The target was ribosomal silencing factor RsfS from Ichthyocystis.

Target sequence: MDDLLHQLIINTLETHKAQDVVFLDTSSFSTIFDSMIVASVGNPRHVQALGRYLVEALRKDKYQIVGVEGEGDGNWILIDAGVTIIHIMLTEVREYYAIEELWNKSPGSSRK

Starting nanobody, numbered sequentially rather than by an antibody scheme: EVQLVESGGGLVQAGGSLRLSCVASGIDIRFFEIAWYRQPPGNERDWVATIVAHQTEYADSVKGRFTVSRDNAKNTLYLQMNSLEPEDTATYYCWDRANDIWGQGTLVTVSS

Folding the sequences together gives this model.
């Protein structure tokens, strides 16, 4: 749990006009990461810009970035900040996958 | 429709190596948590390893011997198994946590 990290991520996303920012506590579903933040925007250039702004904000505050996926695509960017995974998606991509609903389903993970 | 198809199982002598593949369709494995499980004959499925984003975790029984990797261009997850022991004998499955979808499995038999 890192409230400062979550606050930085959410504030950065909202400052740069992300829509429908959702926080998910995933610690009961995953042992690798504790939380997931999902946000959407309306066009590919905005997806890419938001990804860059978030990476920059994380680095400025010296948070770990384990990796980034999808930087060049403009459809879906994943930022792996270690304990938190951030998804930035085109609205239509987010609706298609409904990723926050999938993670809210607790399948009784056998990770233990 | 999400599908996972395992392959690469077979008969191998103790001390040997084998690489399993899990080919995914209907999802982009860059953005999903995928795990390897195994089911020894007559037993329940046991967790083996997980990859999500850029992080991996392993069951204690396979650490140092098994390695998960990913080929994003082929949408394929791999399990490299080295220093195989008879207790590694099992049907190996990959699992998409978010969609709760299992592959059909691939049988690995380790003879002494």

All structures and changes in binding were computed predictions, and none was checked by experiment.

The first mutant, G26H/F31W/E57W/N99Y, ranked lower than the starting design, which remained the reference. Binder Trp31 kept the phenylalanine's contacts with target Glu69, Trp76 and Leu78 but lost Gly70, while binder Trp57 gave up a hydrogen bond to target Thr31. Binder Phe32 also left target Trp76 and Tyr97. These losses may have outweighed gains such as binder Tyr99 resting against target Leu102.

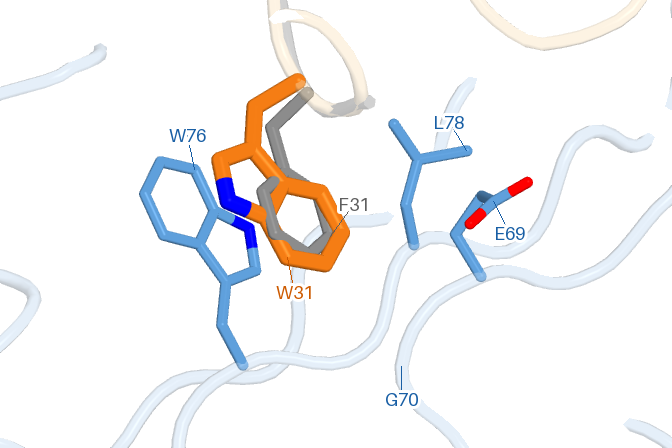
F31W is shown with the old side chain in gray, the new in orange, and target Glu69, Gly70, Trp76 and Leu78 in blue. Here and below, any dashes link polar atoms that lie close in one sampled model; only those that persist from model to model count as bonds in the text.

F31Y alone left the ranking essentially unchanged and was not kept. The tyrosine, in CDR1, still lay against target Trp76 and Leu78. It gained a hydrogen bond to the Trp76 backbone but lost contact with target Glu69 and Gly70, apparently an even exchange.

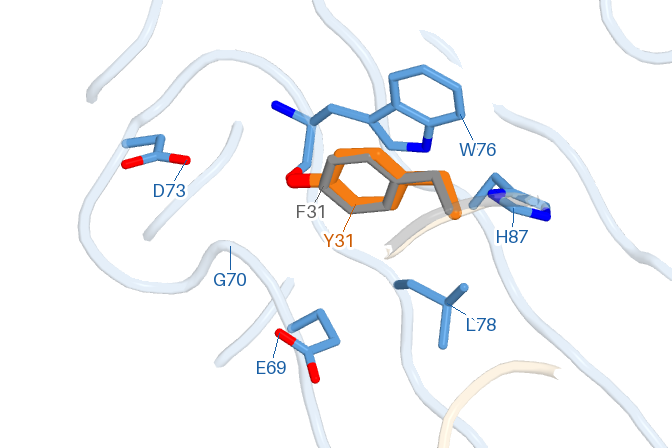
F31Y is shown beside target Glu69, Gly70, Trp76 and Leu78.

R30F/Q55N was predicted to destabilize the complex severely. In the reference, binder Arg30 formed a salt bridge with target Asp73, and binder Gln55 hydrogen-bonded to target Asp80 and the Gly82 backbone. Phenylalanine lacks the charge and asparagine may lack the reach, but the mutant could not be placed reliably enough to check either explanation.

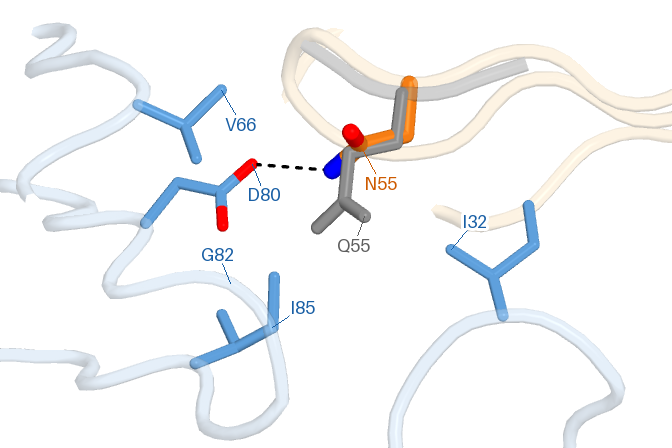
Q55N is shown near target Ile32, Asp80 and Gly82.

With F31L/E33L/T50Q/R97Y, the modelled interface deteriorated sharply. Binder Leu31 no longer reached target Leu78, and binder positions 50 and 52 both lost target Ile32. The new binder Tyr97 touched target Phe29, Leu102, Trp103 and Pro107, but this seemingly could not repay the hydrophobic packing lost elsewhere.

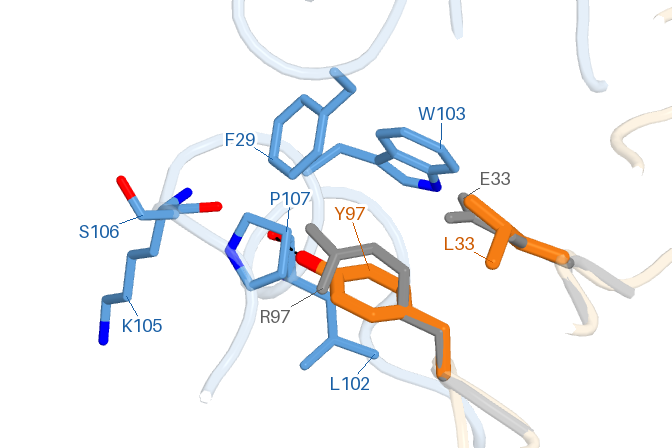
R97Y and E33L are shown near target Phe29, Leu102 and Trp103, with the old binder superimposed on the new pose.

The mutant T50I/A53R/W95H/D100Y ranked far lower and had no dependable binding geometry. Binder Ala53 had sat against target Leu78 and Asp80, where arginine may have been too bulky, although the other substitutions could also have been responsible.

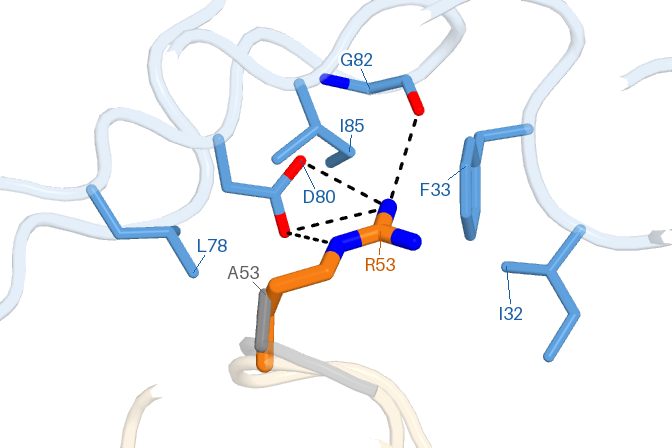
A53R is shown among target Leu78, Asp80 and Ile85.

T50E/R97Y also ranked far below the reference, and its placement was uncertain. Binder Thr50 had contacted target Ile32, plausibly a poor neighbour for a carboxylate. Binder Arg97 had hydrogen-bonded to the backbone of target Phe29 and leaned on Trp103. The two effects could not be separated.

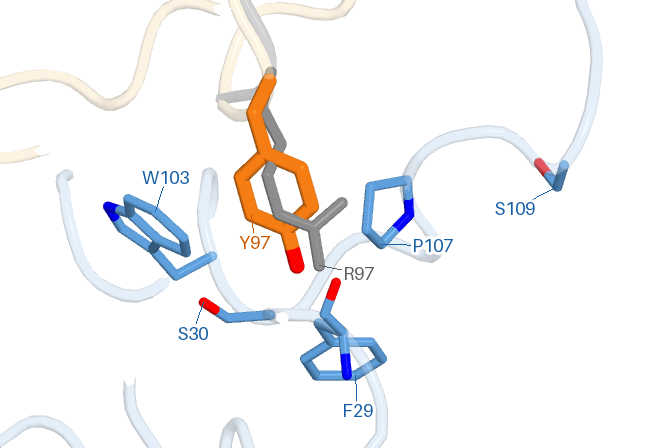
R97Y is shown beside target Phe29, Ser30 and Trp103.

E33Y/R97Q was predicted to destabilize the complex. Binder Tyr33 reached target Phe33, Met36 and Trp103, where glutamate had made little contact. Binder Gln97, however, kept only target Trp103, and losing both the packing and the hydrogen bond at target Phe29 may have outweighed that gain.

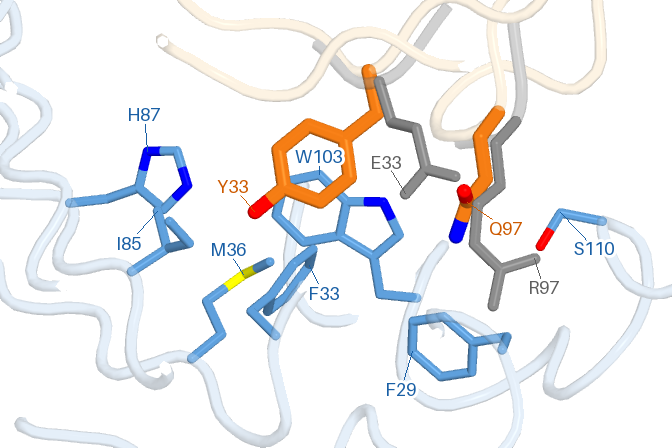
R97Q and E33Y are shown with target Phe29, Phe33, Met36 and Trp103.

D28P ranked higher and became the reference. The aspartate in CDR1 had made no persistent contact, whereas proline settled against target Trp76 and Tyr97. Its nonpolar ring probably suited these aromatic side chains and may also have stiffened the loop. Binder Phe32 gained target Ile99, and binder Glu33 and Asn72 formed hydrogen bonds to target Ser30 and Glu69, respectively.

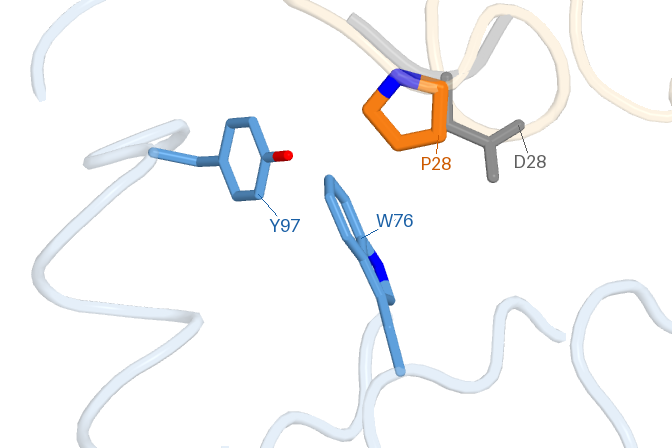
D28P is shown next to target Trp76 and Tyr97.

I27F/P28R caused the modelled interface to deteriorate greatly. Binder position 27 stayed peripheral, while Arg28 traded the proline's aromatic partners for a salt bridge with target Asp73. Binder Arg30 moved its own bridge from target Asp73 to Glu69. The added charge pairing appeared to be a poor replacement for nonpolar packing.

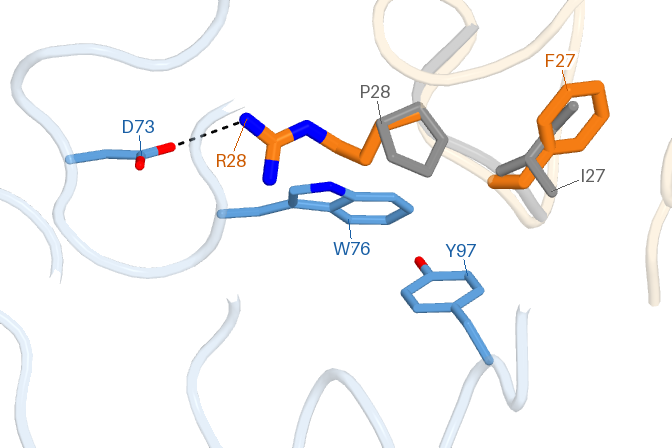
P28R and I27F are shown with target Asp73, Trp76 and Tyr97.

A53H/E57H/W95N/A98V ranked much lower. Binder positions 53 and 98 kept their partners and position 95 remained out of contact, but His57 lost the hydrogen bond to target Thr31. Hydrogen bonds from binder Glu33, Asn72 and the His54 backbone also disappeared, suggesting a disturbance beyond the substituted sites.

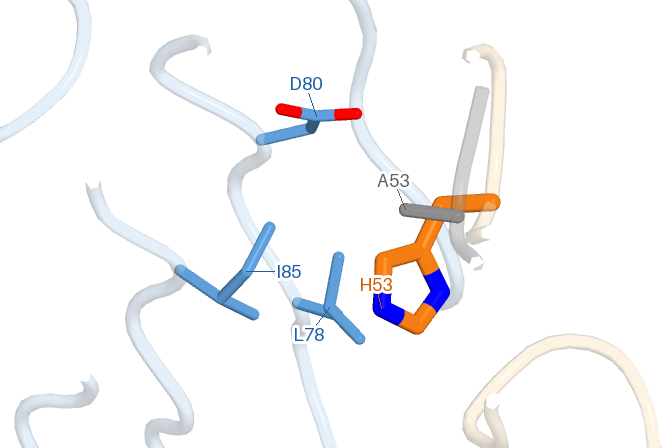
A53H is shown against target Leu78, Asp80 and Ile85.

F31Y/H54F was predicted to stabilize the complex and became the reference, carrying D28P with it. Binder Tyr31 hydrogen-bonded to the backbone of target Trp76, this time retaining Glu69. In CDR2, Phe54 gave up the histidine's hydrogen bond to target Glu69 but covered the whole strand from Val66 to Glu69, as well as Asp80, to which its backbone stayed bonded. Since F31Y alone had been neutral earlier, the gain probably came from this broader packing or from the combination.

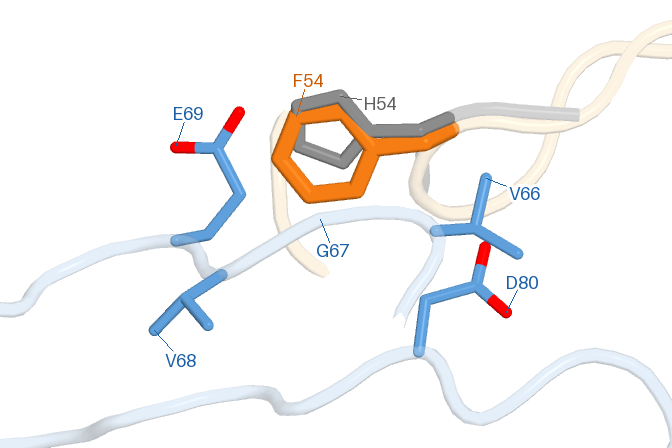
H54F is shown along target Val66, Gly67, Val68, Glu69 and Asp80.

The single substitution F32H ranked far lower. Binder Phe32 had nestled among target Trp76, Tyr97 and Ile99, whereas histidine only grazed Trp76 and Ile99. A smaller, more polar ring apparently served this hydrophobic patch badly, and a new salt bridge from binder Asp100 to target Arg111 did not compensate.

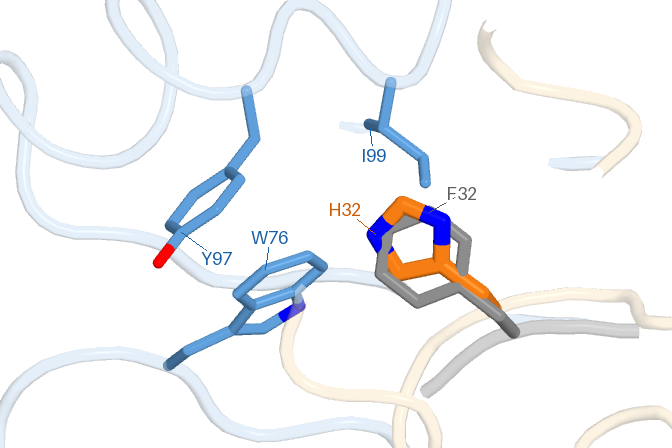
F32H is shown among target Trp76, Tyr97 and Ile99.

When F32H was paired with T50I, the modelled interface again deteriorated severely. Binder Ile50 touched target Ile32 as threonine had, while binder His32 left the hydrophobic patch and Glu57 lost its hydrogen bond to target Thr31. Given the preceding mutant, F32H was probably sufficient to explain the decline.

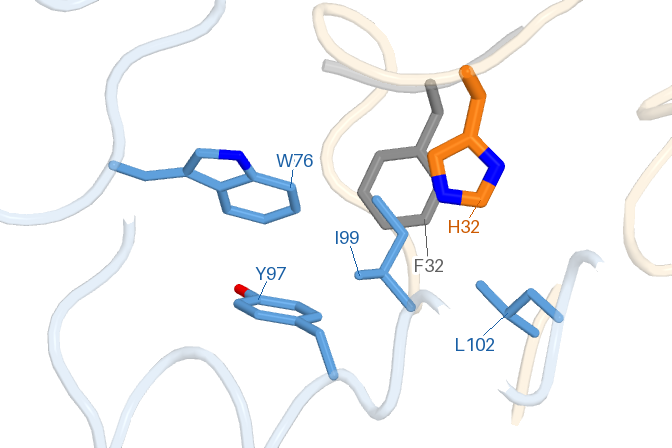
F32H is shown with target Trp76, Tyr97, Ile99 and Leu102.

R30D/V52F/F54H/A98G ranked below the reference. Binder Asp30 replaced salt bridges to target Glu69 and Asp73 with a presumably repulsive negative charge near Glu69. Binder Phe52 reached target Met36 and Ile85 but lost Ile32, binder His54 reversed an accepted substitution, and position 98 stayed marginal. No single cause was isolated.

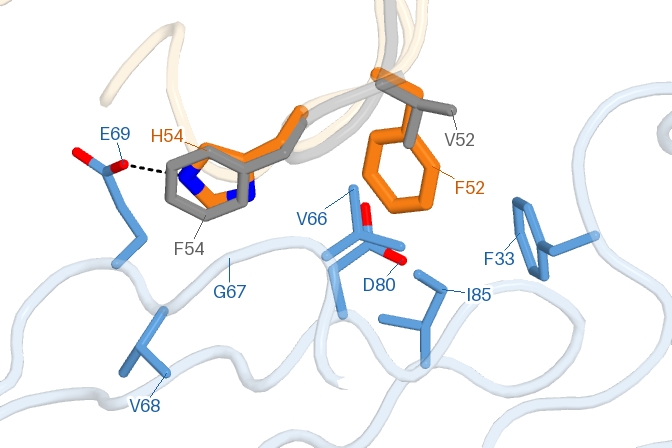
F54H and V52F are shown near target Phe33, Val66, Glu69, Asp80 and Ile85.

For F32D/E33D/A53F/R97D, a large destabilization was predicted, and no trustworthy arrangement of the complex emerged. Likely liabilities included carboxylates at binder position 32, which had faced the hydrophobic patch, and at position 97, which had touched target Trp103. Binder Phe53 may also have crowded target Leu78 and Asp80.

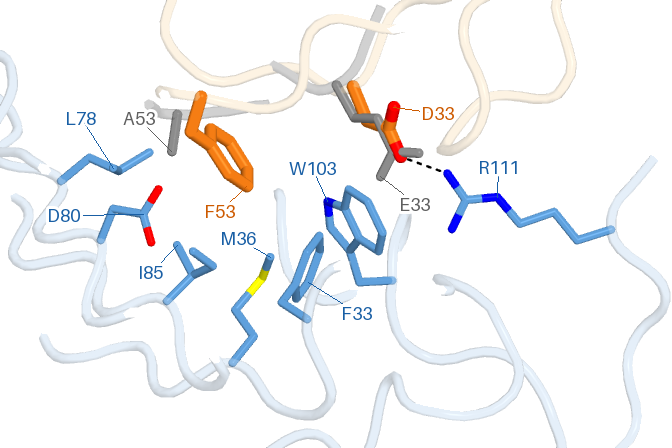
A53F and E33D are shown with target Phe33, Leu78, Asp80 and Trp103.

With R30N/E33Y/R97G/A98F, the modelled interface improved, and this mutant became the reference. Two marginal binder positions now engaged: Tyr33 met target Ser30, Phe33 and Trp103, and Phe98 met target Met36, Ile99 and Trp103. Binder Gly97 lost the arginine's bond to target Phe29 but made a backbone hydrogen bond to Trp103, while binder Asn30 exchanged salt bridges for a hydrogen bond to target Glu69. E33Y had also appeared in a lower-ranked mutant, so any benefit may have depended on the remodelled CDR3.

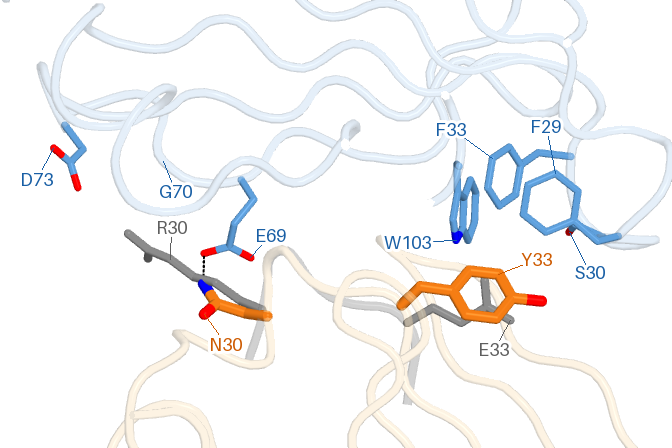
R30N and E33Y are shown with target Ser30, Phe33, Glu69, Asp73 and Trp103.

This design was the best overall and ranked far higher than the start, with a confidently predicted interface. It carried D28P, R30N, F31Y, E33Y, H54F, R97G and A98F.

Final sequence: EVQLVESGGGLVQAGGSLRLSCVASGIPINYFYIAWYRQPPGNERDWVATIVAFQTEYADSVKGRFTVSRDNAKNTLYLQMNSLEPEDTATYYCWDGFNDIWGQGTLVTVSS

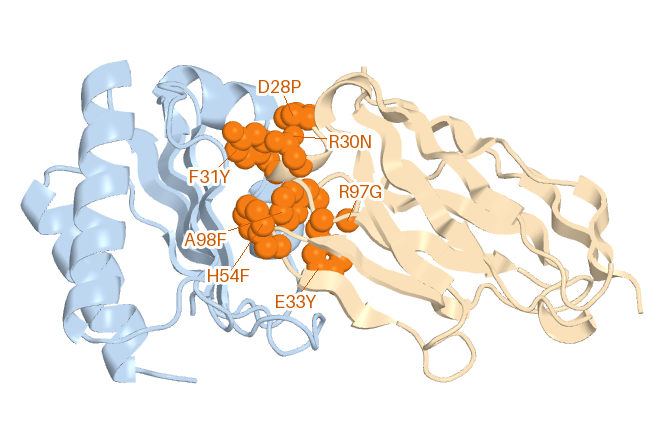
The final complex is shown with the target in pale blue, the binder in pale orange, and side chains that differ from the start as orange spheres.

Overall, the predictions favored nonpolar rings over the target's hydrophobic surface. Single substitutions gave the clearest evidence, supporting binder Pro28 and Phe32 at the patch formed by target Trp76, Tyr97 and Ile99. Combined substitutions supported binder Phe54 along the target's Val66 to Glu69 strand, and binder Tyr33 and Phe98, with Gly97, around target Trp103. Binder position 31 accepted phenylalanine or tyrosine.

Around these rings, the favored designs kept compact side chains at binder positions 50, 52 and 53, hydrogen bonds from binder Gln55 and Glu57 to target Asp80 and Thr31, and arginine or asparagine at binder position 30, facing target Glu69. The predictions disfavored histidine at binder position 32. Less certainly, because other substitutions came with them, they also disfavored arginine at 28, an acid at 30, bulky residues at 53 and aromatic replacements for Glu57.